Design review of a minibinder against a YceI family protein

The starting design is a helical minibinder of 63 residues that rests its first and third helices against a YceI family protein from Nevskiaceae. All structures here are predicted, and every verdict on binding is computed from them rather than measured.

Target sequence: MKLLLAALLSLSTLTAQAAPRTLDPTRSEITFSVKQMGVAVDGRFKRFEAQLAFDAAKPETSSAAITVDIASVDAGSDEADSTALERAWLDKAGFPKALFKSSSVRALGAGKYEAKGLLTIKGRPREITVPFTATEQAGGATLLSGQISIRRTDFGIGGGEWNEGDLVANEVPVKFKLMLAPAR

Starting design: MNEKIEKKFKKELKKLAKKFGLDESKLEEMLKEFEKDKDKFKNNPSLAAFYAFKILQKYLKKR

Computed backbone of the complex, before any changes:
Amino acid sequence: MKLLLAALLSLSTLTAQAAPRTLDPTRSEITFSVKQMGVAVDGRFKRFEAQLAFDAAKPETSSAAITVDIASVDAGSDEADSTALERAWLDKAGFPKALFKSSSVRALGAGKYEAKGLLTIKGRPREITVPFTATEQAGGATLLSGQISIRRTDFGIGGGEWNEGDLVANEVPVKFKLMLAPAR
Amino acid sequence: MNEKIEKKFKKELKKLAKKFGLDESKLEEMLKEFEKDKDKFKNNPSLAAFYAFKILQKYLKKR
């Protein structure tokens, strides 16, 4: 009785996790597009780090924790960068990092996947669903690619007279390419 | 090309200034200041959009 219960408890703690994968920052990107006055203004974050584990055969064993350095924003000019970092917008001084931490990963079929997790910007957490594709590369690298749309107002980005979205759209497309070095 | 971009955003600035209740003298001042920025657009509508946003923000703070 007690040995069988101990064996069952031991089996319940044996969960496989996908092997950690190293991000290649030189072949990875996080970009966004914000519509201002009806015109798309593209930007990117030049610095981000990731703790990634991905297994295409057992995607539920996969995980992601991504940290974006807000100060690394490139919005097309020094003046645009400075504006994006202001308290009303990304508030670099108060919240220097944006964070994504996955809670689950599943296959959607045909090389497509979905990660659920918590996105925190300006200290405001929101549950998001992140569709992505995984494409095997030469030498065993893996490219994870996807796009989400966030609502900037959910995170307190550009409140007040900007809330209506007339000047600066509320929906912000965010694209990513994450190059994972070969597992080894 | 800067002239076409400028004309488009002047139209949008007029529309938004009216929505936010900027008086006529402030509107005219804003549009003249925006016109002076046209060389900064570098024939790029995204830069013009940014400068239009910044100038509107400036004049809304002055209200």
């Amino acid at each position: 009785m007690k040995l069988l219960l101990a064996a069952l408890l031991s089996l319940s703690t044996l969960t496989a996790q996908a092997a950690p994968r190293t991000l290649d920052p030189t072949r990875s990107e996080i970009t966004f597009s914000v519509k201002q006055m009806g015109v798309a203004v593209d930007g990117r974050f030049k610095r981000f780090e990731a703790q990634l584990a991905f297994d295409a055969a057992k995607p539920e064993t996969s995980s992601a924790a991504i940290t974006v350095d807000i100060a690394s924003v490139d919005a097309g000019s020094d003046e645009a960068d400075s504006t994006a970092l202001e308290r009303a917008w990304l508030d670099k001084a108060g919240f220097p990092k944006a964070l994504f931490k996955s809670s689950s990963v599943r296959a959607l079929g045909a090389g497509k996947y979905e990660a659920k997790g918590l996105l925190t910007i300006k200290g405001r957490p929101r549950e998001i669903t992140v569709p992505f594709t995984a494409t095997e590369q030469a030498g065993g690298a893996t490219l994870l690619s996807g796009q989400i749309s966030i609502r900037r107002t959910d995170f307190g980005i550009g409140g007040g007279e900007w809330n209506e979205g007339d000047l600066v759209a509320n929906e912000v497309p965010v694209k990513f390419k994450l190059m994972l070095a070969p597992a080894r | 090309m800067n002239e076409k971009i400028e004309k488009k955003f002047k139209k949008e600035l007029k529309k938004l200034a009216k929505k936010f209740g900027l008086d006529e003298s402030k509107l005219e001042e804003m549009l003249k200041e925006f016109e002076k920025d046209k060389d900064k657009f570098k024939n790029n509508p995204s830069l013009a959009a940014f400068y239009a946003f910044k100038i509107l923000q400036k004049y809304l703070k002055k209200r």

From binder helix 1, Phe9, Leu13 and Leu16 gather around the target's loop residue Met37, while Lys19 pairs with the target's Glu164 and Asp166. From helix 3, Ala49 meets target Gln36 and Val39, Phe50 lies against a target helix at Glu79, Ala80 and Thr83, and Phe53 reaches target Trp89, Trp162 and Val168. Each variant below mutates the running best, which is initially this design.

The first variant combines E12R and S46A. Binder Glu12 only grazes target Met37, while Ser46 hydrogen bonds to the backbone of target Ala40 and touches Val41. Against the starting design, predicted binding is better. Arg12 lies along Met37, hydrogen bonds to its backbone and forms a salt bridge with target Asp166, whereas Ala46 makes little contact. A positive charge probably suits this acidic loop better than a negative one, though neither mutation is tested alone. Both are carried forward.

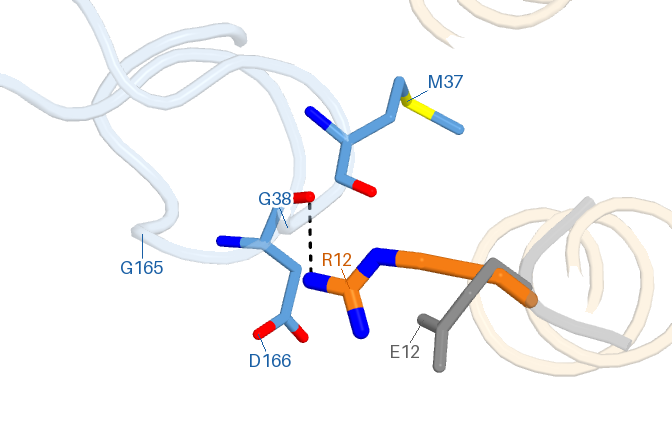
E12R is shown with the old side chain in gray, the new one in orange, and target Met37, Gly38, Gly165 and Asp166 in blue. In every panel, a dashed line is a polar contact in that particular model; the text goes by what most predictions agree on, which may be fewer bonds.

R12F replaces that arginine, with its links to target Met37 and Asp166, and L47H replaces a helix 3 leucine that brushes target Ser77. With these on the binder, predicted binding is down, and neither is kept. Phe12 still touches Met37, and His47 skims target Gly76. Losing the arginine's hydrogen bond and salt bridge is a plausible cause.

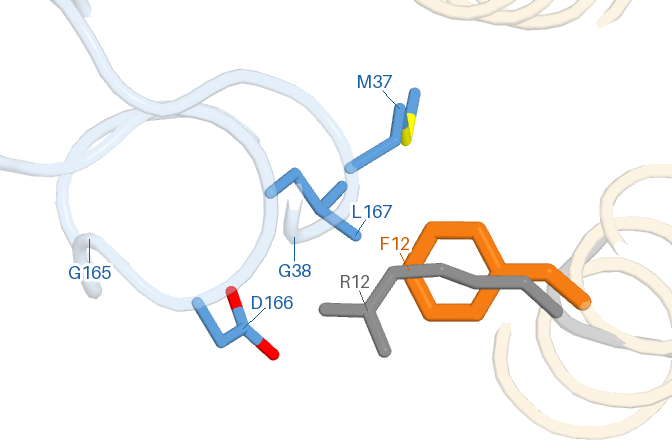
R12F is shown near target Met37, Gly38, Asp166 and Leu167.

A49I and F53K alter helix 3, where Ala49 touches target Val39 and Phe53 sits among target Gln36, Trp89, Trp162 and Val168. Set against the running best, the variant is predicted to be far inferior and cannot be placed reliably on the target. Burying a charge among nonpolar groups may be costly, as may added bulk at binder position 49.

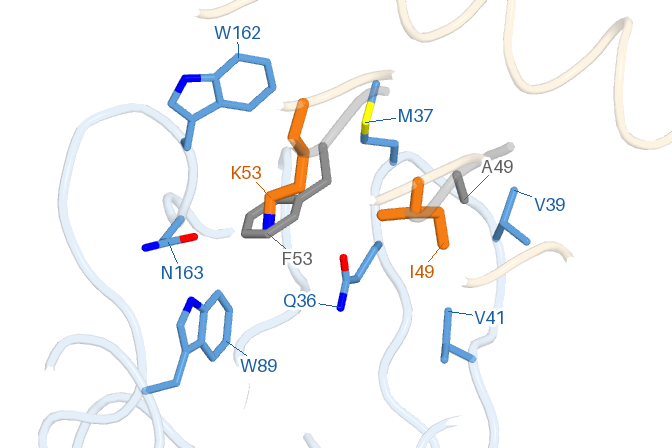
F53K and A49I are shown with target Gln36, Val39, Trp89 and Trp162.

A46I enlarges an alanine that lightly touches target Val39 and Val41, and Q57F replaces a glutamine resting on target Trp162. Introduce both and the result is a large decline in predicted binding. The modelled arrangement is too uncertain for contacts to explain it, though either larger side chain could crowd the interface.

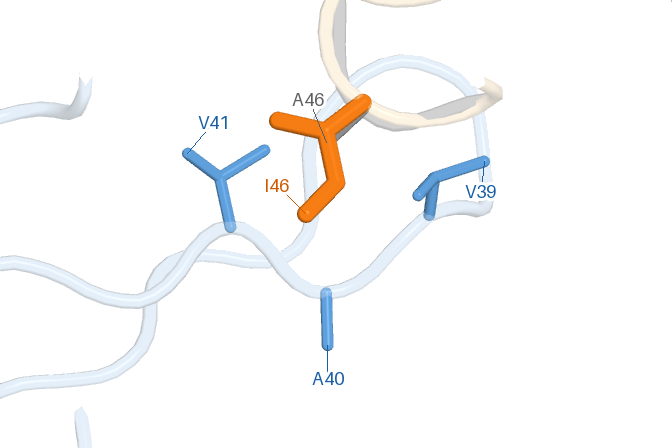
A46I is shown beside target Val39, Ala40 and Val41.

R12F is next paired with F50N, replacing the arginine at target Met37 and Asp166 and the ring on target Glu79, Ala80 and Thr83. Relative to the running best, the prediction is far worse, with no dependable binding mode. R12F did less harm alongside L47H, which suggests that the small, polar Asn50 adds to the damage.

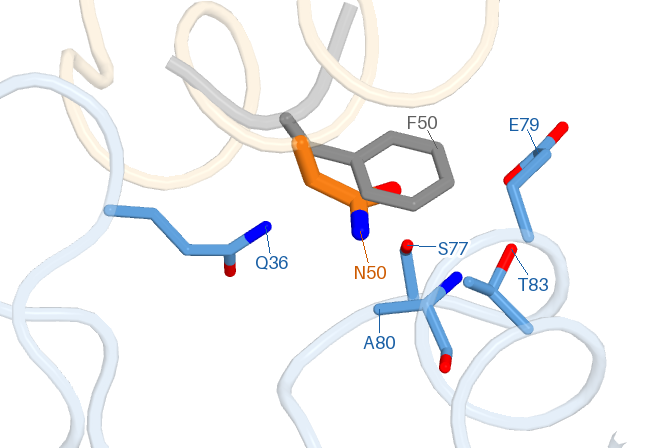
F50N is shown with target Glu79, Ala80 and Thr83.

F9R and F50A remove two binder rings, one from target Met37 and Val39 and the other from the target helix around Ala80. Predicted binding drops steeply, and the binder finds no convincing position. Alanine is probably too small to cover that helix, but its effect cannot be separated from that of Arg9.

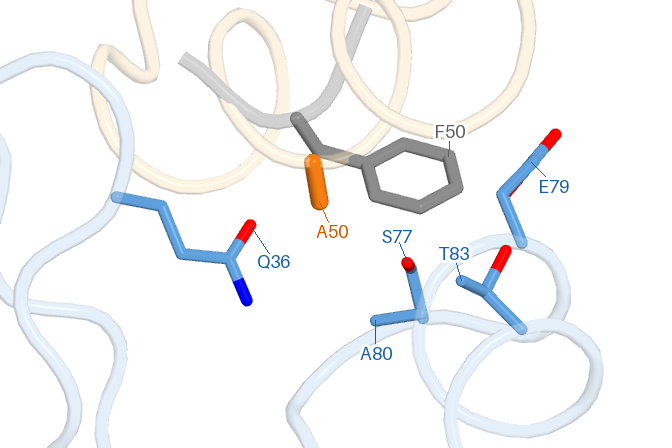
F50A is shown facing target Glu79, Ala80 and Thr83.

R12E restores glutamate where arginine pairs with target Asp166, and F50H changes the ring on the target helix. Compared with the running best, this variant's computed binding is inferior. His50 touches target Glu79 and hydrogen bonds to Thr83, while Glu12 retains only simple contact with target Met37. The charge reversal near Asp166 may account for the loss.

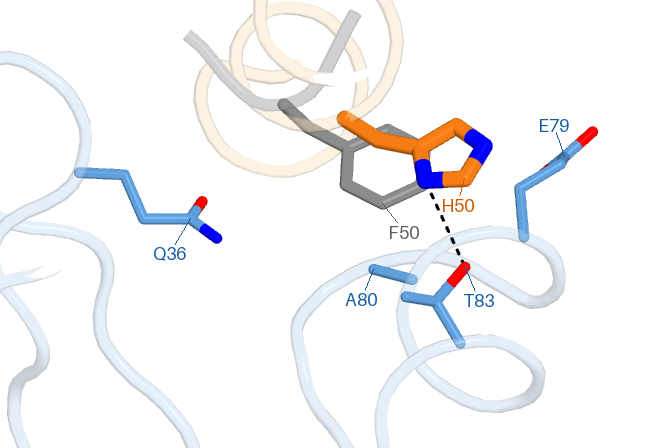
F50H is shown with target Gln36, Glu79, Ala80 and Thr83.

Y51F and K54I change two hydrogen bond donors on helix 3, Tyr51 to target Glu79 and Lys54 to target Thr83. Introducing them brings a decline in predicted binding. Phe51 hardly reaches Glu79, and Ile54 leans on Thr83 without bonding to it. This face of the target helix seems to favor polar partners at these positions.

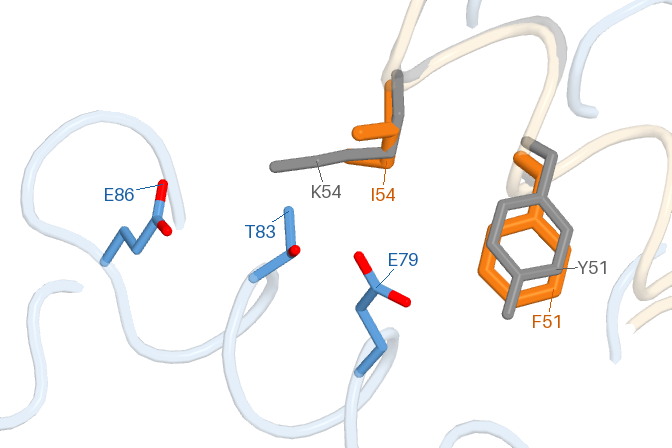
K54I and Y51F are shown with target Glu79, Thr83 and Glu86.

A52S adds a hydroxyl to an alanine against target Met37, and F53M replaces the ring by target Trp89 and Trp162. The predicted result is worse than the running best. Ser52 keeps Met37, and Met53 touches target Gln36, Met37, Trp162 and Val168 but misses Trp89. A flexible chain may fill this site less well than a ring, although the serine could contribute.

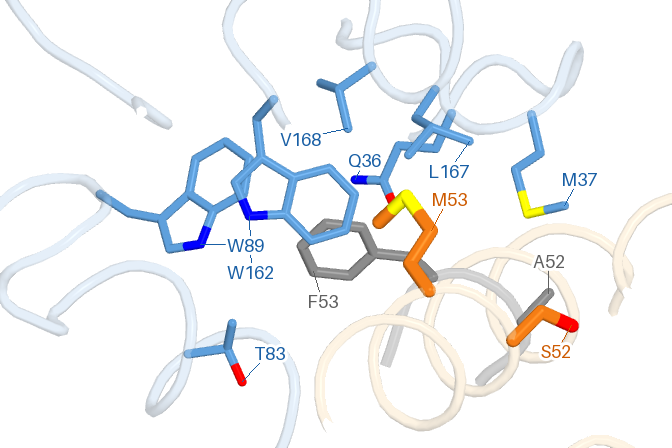
F53M and A52S are shown among target Met37, Trp89, Trp162 and Val168.

A49D and F53I replace the alanine on target Val39 and the same ring by the target's tryptophans. With this pair on the binder, expected binding is sharply down, and no trustworthy placement emerges. An acid against valine and a shorter, branched side chain in the ring's place are both plausible liabilities.

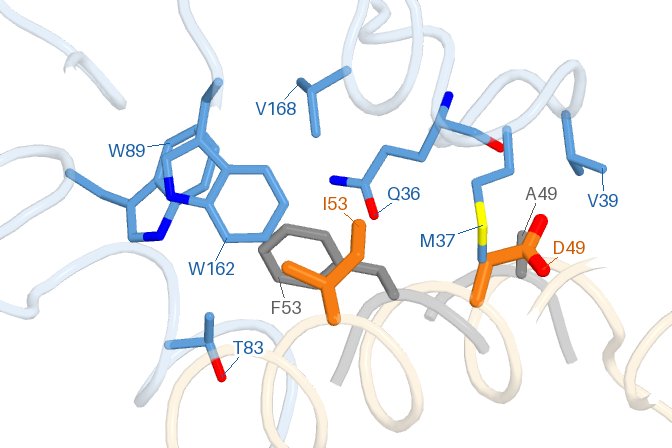
F53I and A49D are shown with target Val39, Trp89, Trp162 and Val168.

R12K, A46M and F50H together change the arginine at target Met37 and Asp166, the alanine near target Val41 and the ring on the target helix. Set against the running best, predicted binding is inferior. Met46 settles on Val41 and His50 on target Glu79 and Thr83, but Lys12 loses the hydrogen bond and salt bridge. Positive charge alone may not substitute for arginine's reach and geometry.

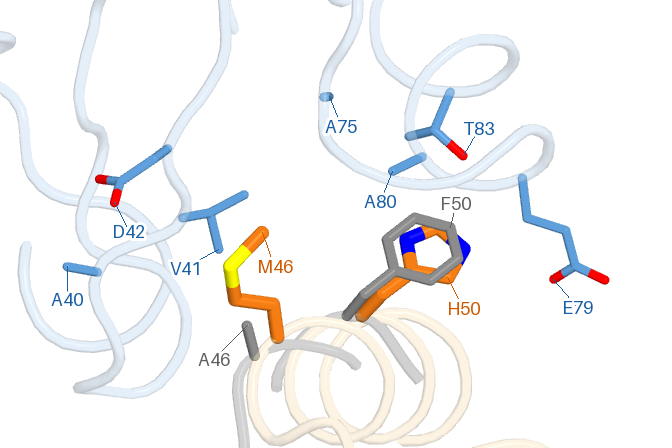
F50H and A46M are shown with target Val41, Glu79, Ala80 and Thr83.

L16Y replaces a leucine touching target Met37 and Leu167, and Q57Y the glutamine on target Trp162. Introduce these and there is no real shift in predicted binding, so the running best stands. Both tyrosines keep the old partners, and Tyr16 adds a hydrogen bond to the backbone of target Asp166. Binder Arg12 and Leu13 lose packing against Met37, perhaps offsetting the gains.

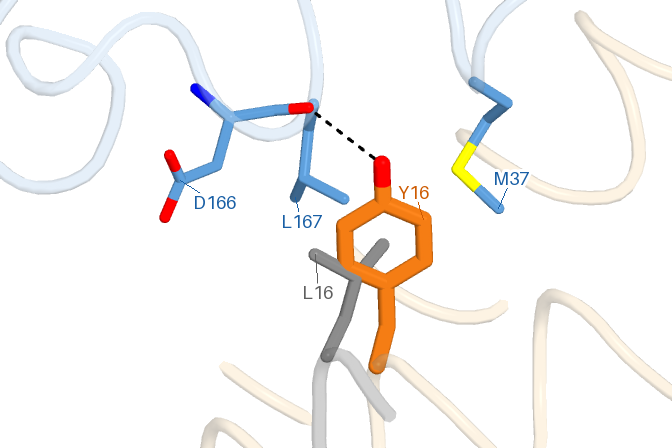
L16Y is shown with target Met37, Asp166 and Leu167.

F20I changes a helix 1 ring lying on target Glu164 and Leu167, and L47Q the leucine that brushes target Ser77. The prediction comes out worse than the running best. Ile20 has no lasting contact, and Gln47 only skims target Gly76. Isoleucine probably lacks the reach to cover the loop as phenylalanine does.

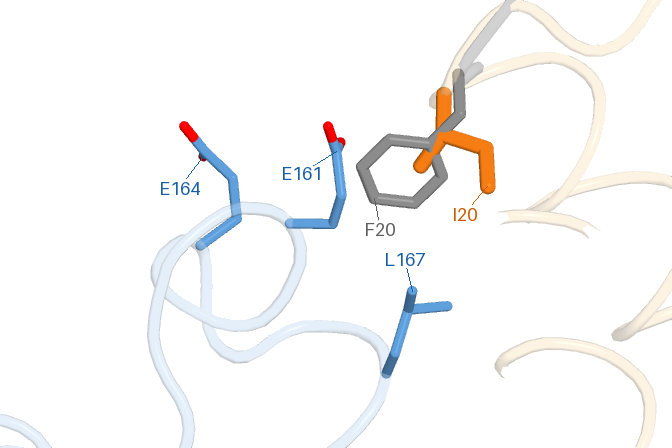
F20I is shown near target Glu161, Glu164 and Leu167.

Y51S removes the tyrosine bonded to target Glu79, and F53Q the ring in the target's tryptophan patch. These take predicted binding down. Ser51 falls out of contact, while Gln53 hydrogen bonds to target Gln36 and touches Trp162 but gives up Trp89 and Val168. The new bond apparently does not repay what the two rings provided.

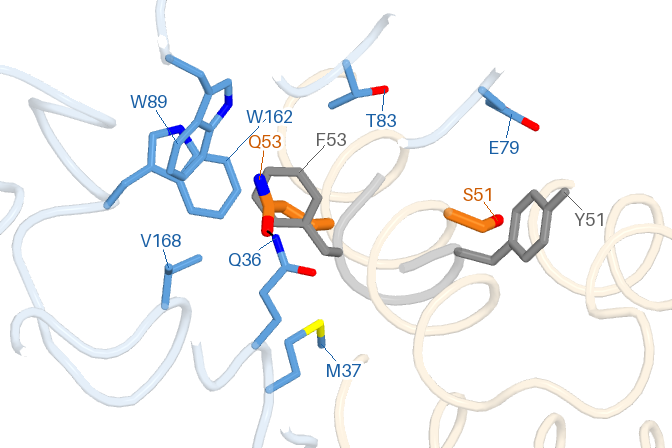
F53Q and Y51S are shown with target Gln36, Glu79, Trp89 and Trp162.

F9Q, D37K and F50H come together. Binder Phe9 touches target Met37 and Val39, binder Asp37 on helix 2 has no steady partner, and Phe50 covers the target helix. Set against the running best, predicted binding is superior, and all three are carried forward. Gln9 hydrogen bonds to the Met37 backbone, His50 keeps the phenylalanine's contacts, and binder Lys54 gains a salt bridge with target Glu86. The earlier His50 variants lacked Arg12, which may explain their different fate, but no single mutation can be credited here.

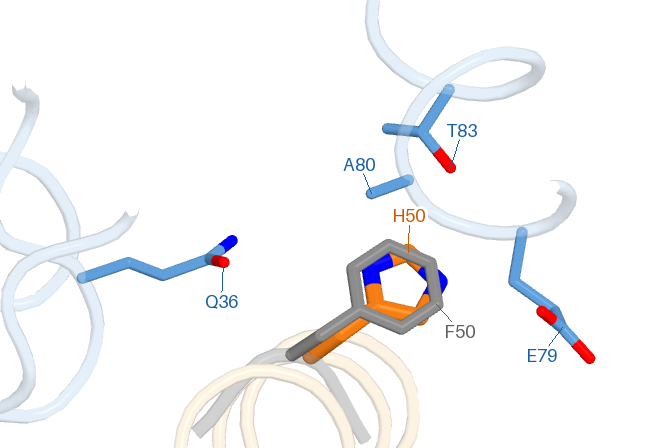
F50H is shown against target Gln36, Glu79, Ala80 and Thr83.

L31K changes a helix 2 leucine with no stable target contact, and L56M a helix 3 leucine that just reaches target Met37 and Leu167. Introducing them improves predicted binding, and both are kept. Met56 rests on Leu167, which binder Phe53 now also touches as Leu16 lets go. Lys31 stays out of contact, so methionine's longer reach is a likely, though unisolated, explanation.

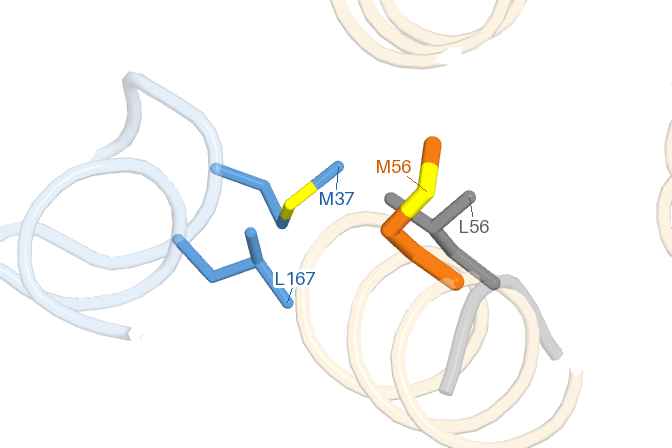
L56M is shown with target Met37 and Leu167.

E6A removes a helix 1 glutamate that has no regular target partner, and P45E replaces a helix 3 proline grazing target Val39. Against the running best, predicted binding is better, and both are kept. Glu45 lies more fully against Val39, while Ala6 makes no steady contact. These small contact changes explain little, and effects on the binder's own helices may matter.

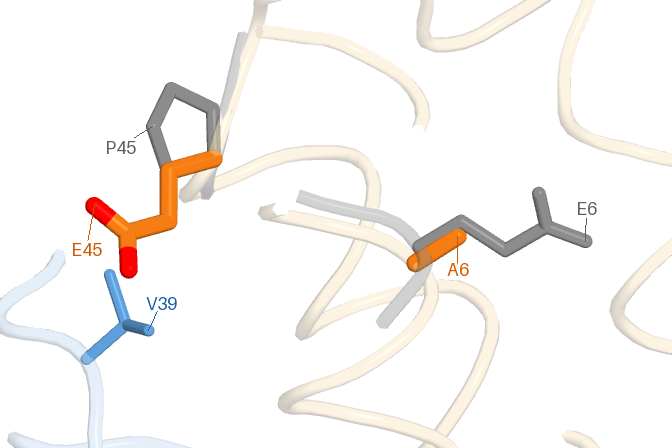
P45E and E6A are shown with target Val39.

That variant is the overall best, carrying E6A, F9Q, E12R, L31K, D37K, P45E, S46A, F50H and L56M. Its interface is modelled with confidence, and it is predicted to bind far better than the starting design.

Final design: MNEKIAKKQKKRLKKLAKKFGLDESKLEEMKKEFEKKKDKFKNNEALAAHYAFKIMQKYLKKR

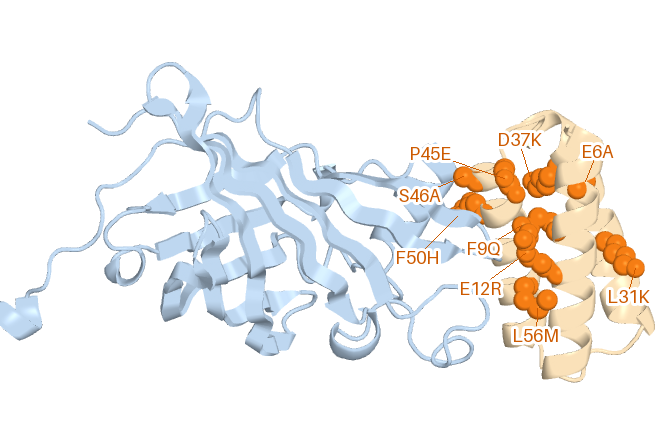
The final complex is shown with the target in pale blue, the binder in pale orange and the side chains that differ from the start as orange spheres.

The predictions favor a binder that pairs nonpolar packing with well-placed hydrogen bonds. They favor phenylalanine at binder position 53, against target Met37, Trp89, Leu167 and Val168, with Met56 also on Leu167 and small alanines at 49 and 52 against target Val39 and Met37. On helix 1 they favor Gln9 and Arg12 bonding to the Met37 backbone, leucine or tyrosine at 16, and Phe20 on the loop around target Asp166. Along the target helix they favor a ring at binder position 50, where histidine finally bonds to target Glu79 and Thr83, together with Tyr51 for Glu79 and Lys54 for target Glu86.

The predictions argue against replacing Arg12 or Phe53, shrinking position 50, adding bulk or charge at 49, or stripping the polar groups from 51 and 54. Because every variant carries more than one mutation, each of these preferences is an inference from combinations.